# Nanobody mutants against bacterial ribonuclease P protein

The target is the protein component of bacterial ribonuclease P.

Target sequence: MILRTHRFHGHNSLNFVYAKGSSFRASNMSLRVVLNQRRQAYRCAVVVSKKTSKSAVVRNRIRRRIFEQIRLNGEKIQKPWDIVVTVHSDQVAQVTSDELNTTLKKLLLQAGVLE

Starting nanobody, numbered sequentially rather than by an antibody scheme: QVQLQESGGGLVQPGGSLRLSCAASGLDIDDAVVGWFRQAPGKEREFVAMINGLIDFIDYADSVKGRFTISRDNGKNTVYLQMDSLKPEDTAVYYCAAKEGIKGDFRLDKGKLSWGQGTQVTVSS

In silico complex, binder last:
Amino acid sequence: MILRTHRFHGHNSLNFVYAKGSSFRASNMSLRVVLNQRRQAYRCAVVVSKKTSKSAVVRNRIRRRIFEQIRLNGEKIQKPWDIVVTVHSDQVAQVTSDELNTTLKKLLLQAGVLE
Amino acid sequence: QVQLQESGGGLVQPGGSLRLSCAASGLDIDDAVVGWFRQAPGKEREFVAMINGLIDFIDYADSVKGRFTISRDNGKNTVYLQMDSLKPEDTAVYYCAAKEGIKGDFRLDKGKLSWGQGTQVTVSS
């Protein structure tokens, strides 16, 4: 599980990500990122609405799976990126870990987050 | 139309506990930020706690950390504030507040929130 220091704690930072960040899209999720020069480490949030799944259990599973993949790439995230992943499909609860990693890693590379 | 109904306030001795409830209608707490403010007599309404359902994130005012716990029951569309180790300084009218979506600032944009009617909490000997 991803460390608490790599998760969002303040609602103000999400406003900045949506106002100033850059977006990158795959079929089942999108990524929005911005450098936060006030911090020394990256942090992330995972947005899953009821439009993606009416089941809270499924939504929480999606969040856990994405946080774990971000954690596994964390050593390559060397700048204080603010990262918001928005999930568009409940398929993310069921795809293989390799497929999920491939999709997320591609978005992170496109965004310049991985070094 | 968003409606927020608080309950659970009352009179309690210092060190006691209360649980506040905020039942929401016209708004889905899983897609909203819902939380609590309080207002003591002669003071401004201050932030207490919030839960962001879209990203599963919780925040507290420093004055209540470790004593208050915010939680939710999605089946009842209800947010709770468990208040433990109550102090006389916690005496206030407690208001549930909510906003839809991820944009906006729950703590700073009070005029853009939907508000409940408030419930009185009194902590005294």

Every structure and effect described here comes from computational prediction, not measurement.

## Mutant 1

Q: What does Ile102→Arg, in the binder's CDR3 loop, do to the starting design?

A: It is predicted to be harmful. A branched hydrophobic side chain becomes long and positively charged, but neither version has a reliable position on the target, so contacts cannot explain the result.

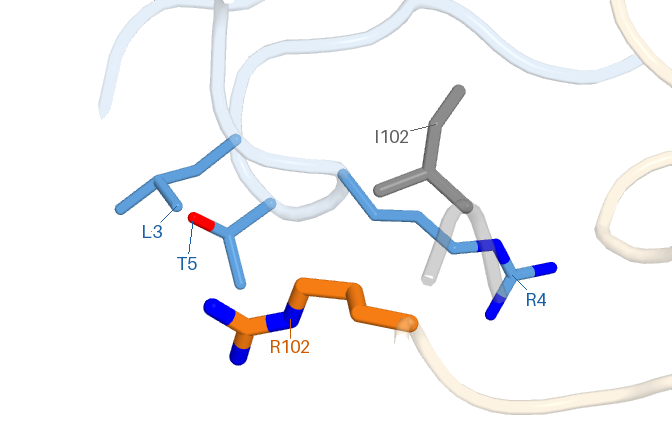
Ile102→Arg near target Leu3, Arg4 and Thr5, with the old binder laid onto the new pose, the old side chain gray, the new one orange and target residues blue. Throughout, dashed lines are the polar contacts of just the one model drawn; some don't hold up in repeat predictions, and the text doesn't count them.

## Mutant 2

Q: How does the binder fare with Asp56→Thr in CDR2?

A: Predicted affinity decreases relative to the parent sequence, the best design so far. The replacement removes a negative charge, and the binding arrangement remains uncertain.

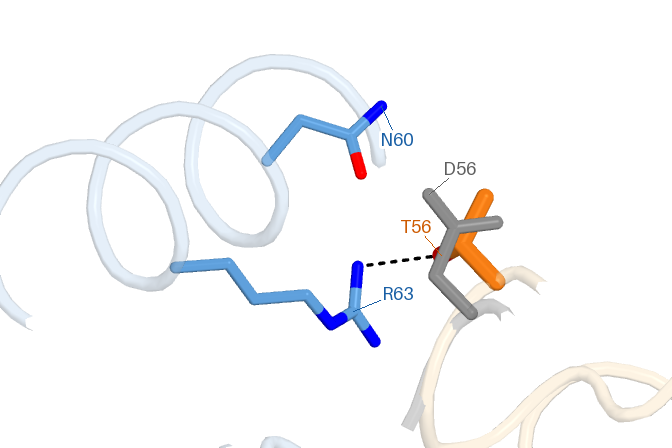
Asp56→Thr beside target Asn60 and Arg63.

## Mutant 3

Q: What happens when Met50→Tyr and Ile55→Val are combined in CDR2?

A: The pair comes out behind in the prediction. One position gains an aromatic ring and the other shrinks, but their effects cannot be separated, and there is no dependable interface to inspect.

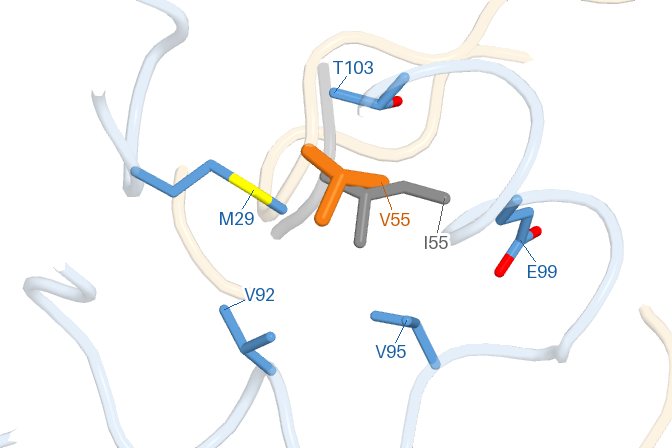
Ile55→Val with target Met29, Val92 and Val95, the old binder overlaid on the new pose.

## Mutant 4

Q: What is the effect of Leu54→Ile in CDR2?

A: This replacement is predicted to be harmful. It keeps the side chain's size while moving its branch closer to the backbone. With the docking unsettled in both versions, the cause is unclear.

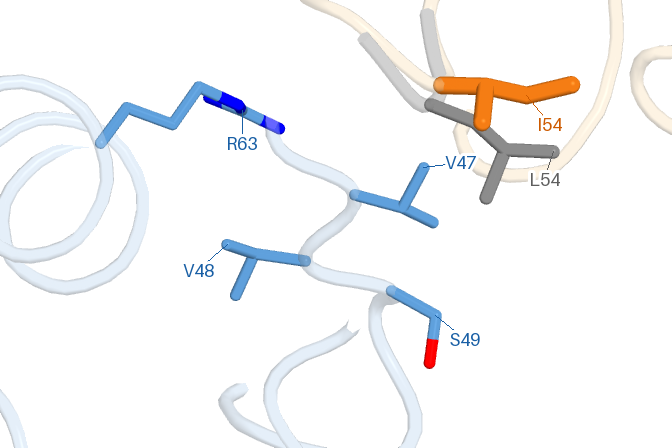
Leu54→Ile among target Val47, Val48, Ser49 and Arg63.

## Mutant 5

Q: What comes of Phe57→Lys and Asp59→Glu in CDR2, together with Arg107→Asn in CDR3?

A: Predicted affinity decreases. CDR2 gains a positive charge and a longer acid, while CDR3 loses a positive charge. No trustworthy complex emerges to show which change matters.

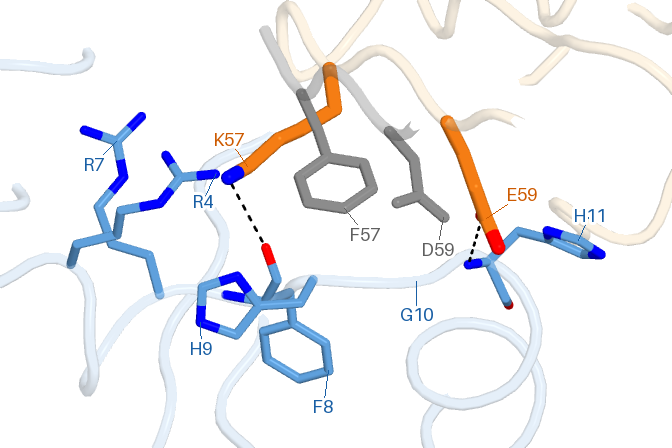
Phe57→Lys and Asp59→Glu near target Phe8, His9, Gly10 and His11.

## Mutant 6

Q: How does Asp30→Gln in CDR1 compare with the parent sequence?

A: It comes out behind in the prediction. Losing an acid could be unfavorable against a target rich in lysine and arginine, but neither design is placed well enough to support that inference.

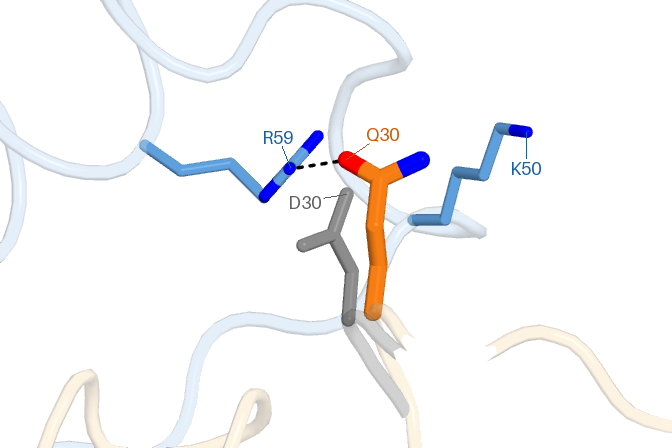
Asp30→Gln beside target Lys50 and Arg59.

## Mutant 7

Q: What do Asp31→Glu in CDR1 and Phe57→Tyr in CDR2 do together?

A: The combination is predicted to be harmful. One replacement lengthens an acid and the other adds a hydroxyl to a ring. The binder's placement stays too doubtful to offer an explanation.

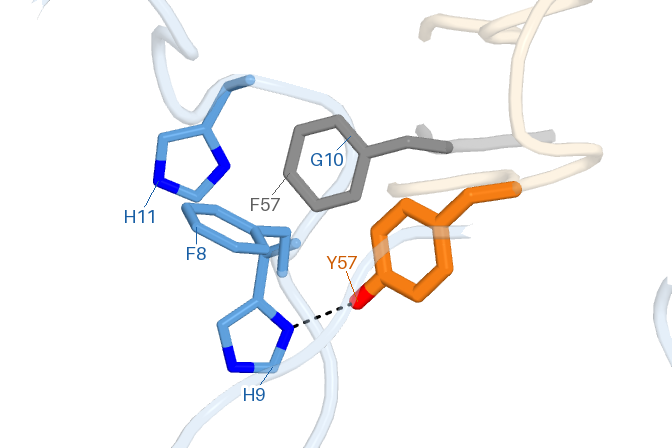
Phe57→Tyr with target Phe8, His9, Gly10 and His11.

## Mutant 8

Q: What follows from Leu54→Trp and Ile55→Trp in CDR2, plus Gly104→Tyr in CDR3?

A: Predicted affinity decreases, so the starting design remains the parent sequence. The large aromatic side chains add potential packing surface, yet the mutant finds no well-defined fit.

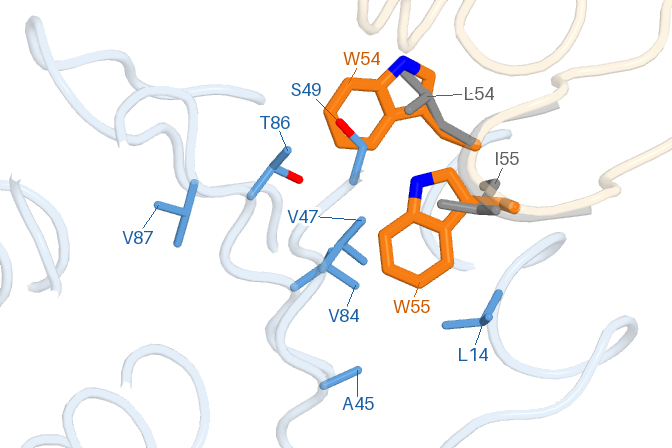
Leu54→Trp and Ile55→Trp near target Leu14, Val47 and Val84, the old binder superimposed on the new pose.

## Mutant 9

Q: What does Phe57→Leu in CDR2 do on its own?

A: It is predicted to be helpful, and this mutant becomes the parent sequence. The binder now has a credible position, with its Leu57 against target loop residues Phe8, His9 and Gly10. A smaller, nonaromatic hydrophobic side chain may fit this loop better than a ring. The lysine and tyrosine mutants are consistent with that idea, although both carry other replacements.

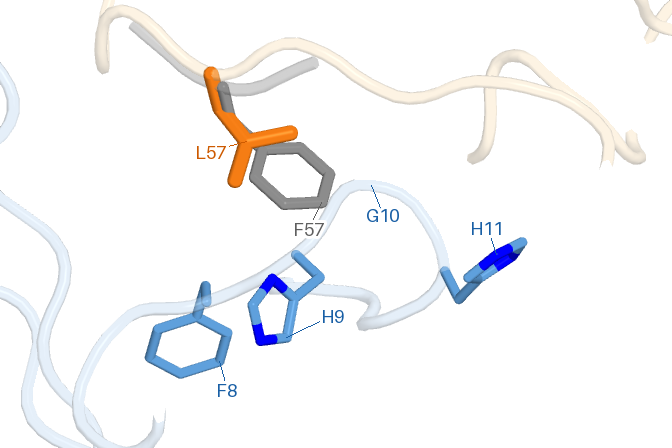
Phe57→Leu beside target Phe8, His9, Gly10 and His11.

## Mutant 10

Q: How does the binder respond to Leu54→Phe in CDR2 with Lys103→Phe in CDR3?

A: Predicted affinity decreases sharply. In the parent sequence, Leu54 rests on target Val47 and Ser49, while its backbone forms hydrogen bonds with the target's Val48 backbone and Arg63. Binder Lys103 lies against target Tyr18. The mutant no longer docks reliably, and this pair alone cannot show which phenylalanine is responsible.

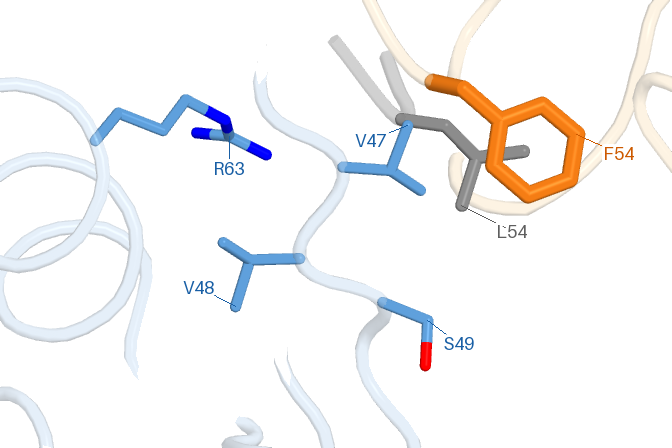
Leu54→Phe with target Val47, Val48, Ser49 and Arg63.

## Mutant 11

Q: What is the effect of Lys99→Arg, Lys103→Phe and Leu108→Pro, all in CDR3?

A: The mutant comes out ahead in the prediction, and all three are kept. Binder Phe103 retains the contact with target Tyr18 and also reaches Leu14, a hydrophobic patch that plausibly suits a ring better than a charged side chain. Binder positions 99 and 108 make no lasting target contact before or after, though they could influence loop shape, so the credit cannot be assigned.

Elsewhere, binder Phe47 and Met50 settle against target His11, and binder Asp59 gains a hydrogen bond to it. Binder Met50 and Leu57 lose their packing with target Gly10, as does binder Asp30 with target Arg59.

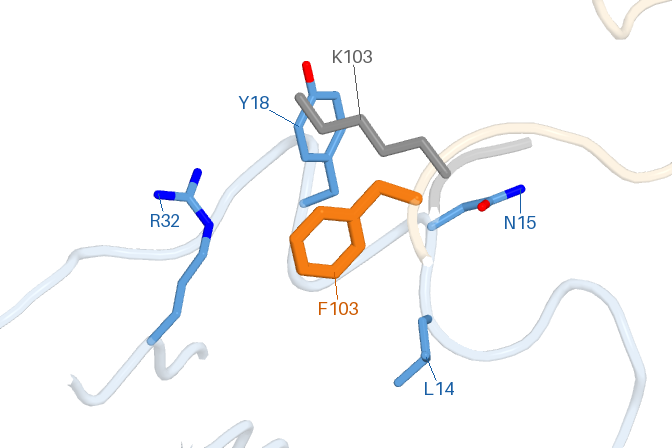
Lys103→Phe near target Leu14, Asn15, Tyr18 and Arg32.

## Mutant 12

Q: What happens with Ile102→Lys in CDR3?

A: The replacement is predicted to be harmful. Both side chains touch target Val47, and binder Leu57 even gains contact with target Phe8. The cost may come from putting a charge beside a hydrophobic surface. Arginine at this position also lowers predicted affinity, in mutant 1.

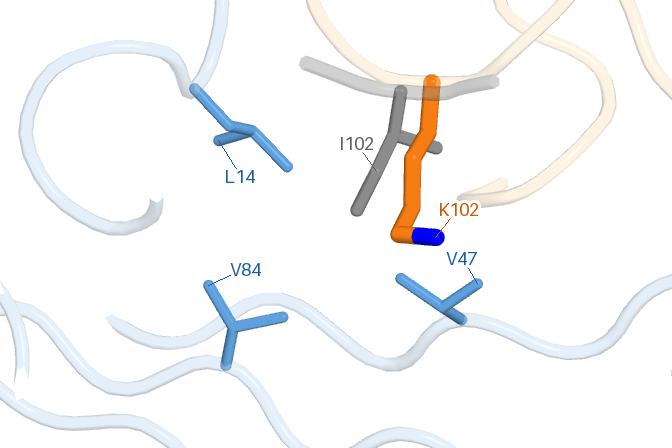
Ile102→Lys among target Leu14, Val47 and Val84.

## Mutant 13

Q: How do Ile102→Pro and Lys110→Gly in CDR3 affect the design?

A: Predicted affinity increases, and both enter the parent sequence. Binder Pro102 sits against target Val47 as isoleucine does, while position 110 has no consistent target partner in either form. The contacts therefore do not explain the gain. Proline may steady the loop while keeping the contact nonpolar, but it is not tested alone.

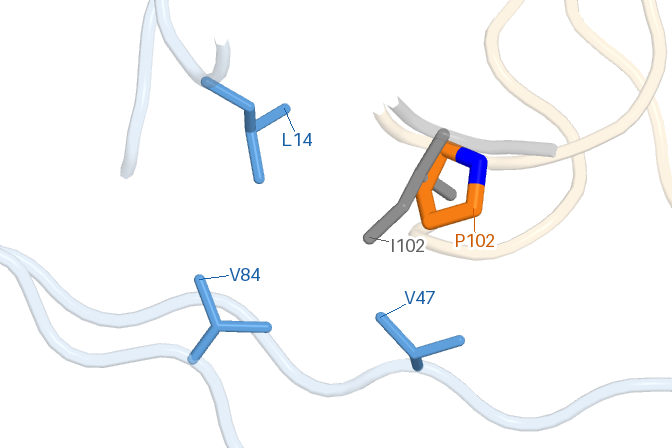
Ile102→Pro beside target Leu14, Val47 and Val84.

## Mutant 14

Q: What does Asp56→Ile in CDR2 do on its own?

A: It comes out far behind in the prediction. Binder Asp56 lies against target Arg63 in the parent sequence, whereas the mutant has no reliable placement. Removing an acid next to arginine may cost some attraction, or the branched side chain may fit poorly in this version of the loop.

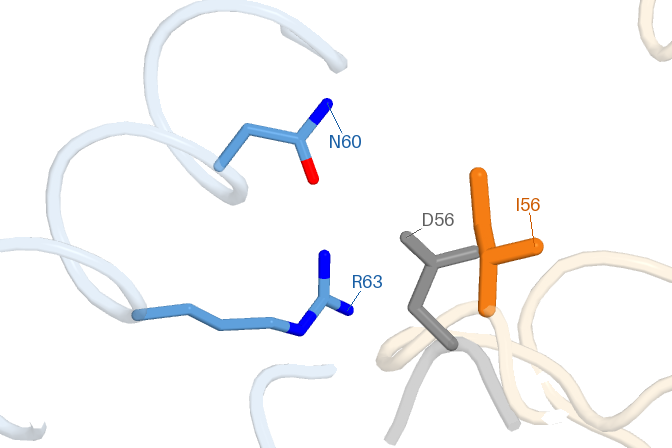
Asp56→Ile near target Asn60 and Arg63, the mutant laid onto the earlier design's pose.

## Mutant 15

Q: What results from Leu54→Phe in CDR2 with Lys112→Phe and Leu113→Lys in CDR3?

A: The set is predicted to be harmful. Binder Phe54 still meets target Val47, Ser49 and Arg63, but its backbone hydrogen bond to the target's Val48 backbone is gone, perhaps because the ring displaces the main chain. Binder positions 112 and 113 have no steady target contact either way.

Binder Phe106 also shifts to target Asn15, giving up its packing with His11 and its backbone hydrogen bond to Asn12. Binder Asp105 now bonds to target Asn15 through its backbone instead of its side chain.

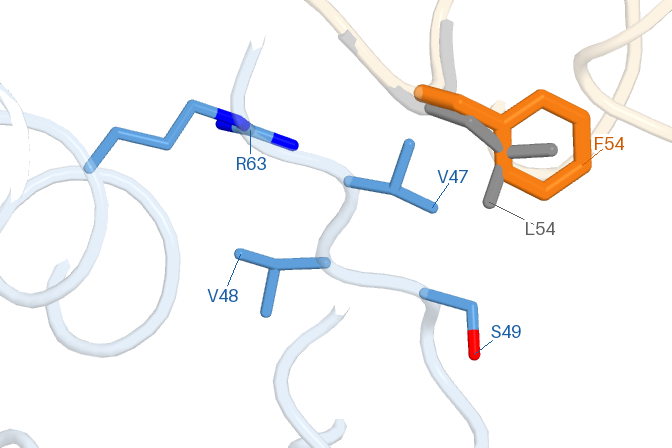
Leu54→Phe beside target Val47, Val48, Ser49 and Arg63.

## Mutant 16

Q: How does Leu54→Phe in CDR2 fare alongside Asp105→Pro in CDR3?

A: Predicted affinity decreases greatly. Binder position 54 again loses its backbone bond to target Val48, and Pro105 only grazes target Asn15, where aspartate makes a hydrogen bond. Binder Phe47, Gly53 and Asp59 lose contacts with target His11, Arg63 and Gly10, respectively. New contacts from binder Leu57 to target Gly10 and from the binder's Gly104 backbone to target His11 apparently do not compensate. Both replacements may contribute.

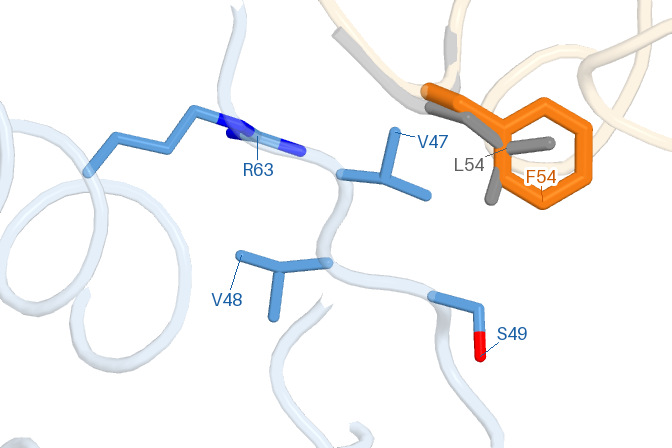
Leu54→Phe near target Val47, Val48, Ser49 and Arg63.

## Mutant 17

Q: What do Gly53→Ala and Asp56→Ile in CDR2 do together?

A: They come out ahead in the prediction, and both are kept. Binder Ala53 only brushes target Arg63, losing glycine's backbone hydrogen bond, while Ile56 takes over aspartate's packing against that arginine. Binder Leu57 gains contact with target His9.

Asp56→Ile alone is predicted to be very harmful in the same parent sequence, so Ala53 changes its effect and the acid is not essential. Alanine may favor a loop shape that lets isoleucine rest on arginine's hydrocarbon stem. Its effect without Ile56 is untested.

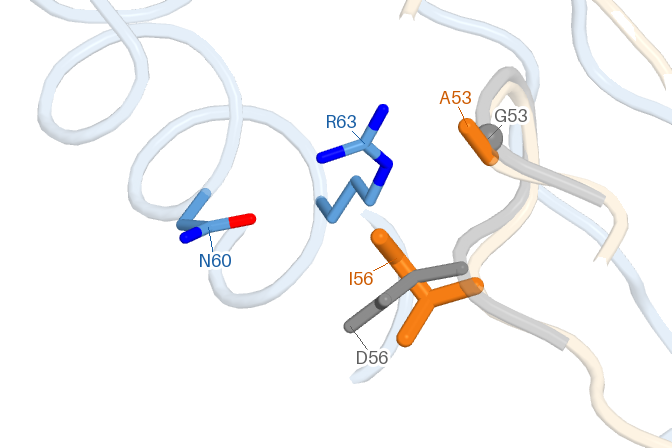
Asp56→Ile and Gly53→Ala with target Asn60 and Arg63.

## What the target wants from a binder

Mutant 17 is the best design overall, far ahead of the start in the prediction and with a confidently modelled interface. It carries Gly53→Ala, Asp56→Ile, Phe57→Leu, Lys99→Arg, Ile102→Pro, Lys103→Phe, Leu108→Pro and Lys110→Gly.

Final sequence: QVQLQESGGGLVQPGGSLRLSCAASGLDIDDAVVGWFRQAPGKEREFVAMINALIILIDYADSVKGRFTISRDNGKNTVYLQMDSLKPEDTAVYYCAAREGPFGDFRPDGGKLSWGQGTQVTVSS

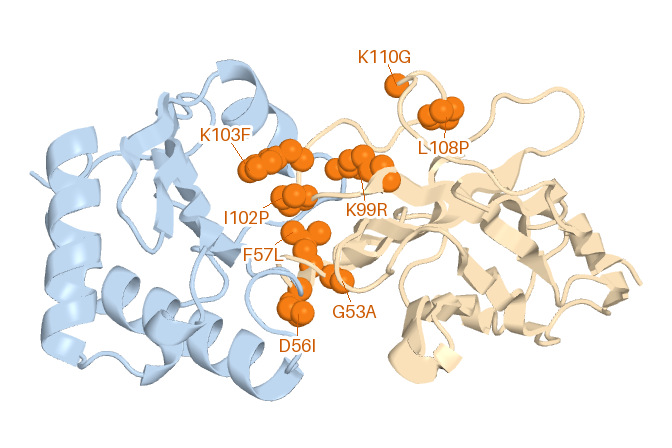
The final complex, with the target pale blue, the binder pale orange and side chains that differ from the start as orange spheres.

The predictions favor a nonpolar center. Binder Leu54, Ile55 and Pro102 gather on target Val47, with Leu54 also pairing backbone to backbone with target Val48. The binder's aromatic Phe103 covers target Leu14, Tyr18 and Val84. Nearby, aliphatic Leu57 meets target His9, and Ile56, when accompanied by Ala53, meets target Arg63.

Around this center, the favored design keeps its acids. Binder Asp28 and Asp30 form salt bridges with target Lys50, Asp30 also pairs with target Arg59, and Asp31 bonds to the target's Lys50 backbone. Binder Asp105 forms a hydrogen bond with target Asn15, and Asp59 with target His11, which is also flanked by the binder's hydrophobic Met50, Phe106 and framework Phe47. Most of these preferences rest on modelled contacts rather than single replacements.

The predictions argue against a positive charge at binder position 102, against threonine or isoleucine at 56 while Gly53 remains, and against replacing Leu54. Every mutant with isoleucine, phenylalanine or tryptophan at 54 falls behind, although the aromatic residues are tested only in combinations.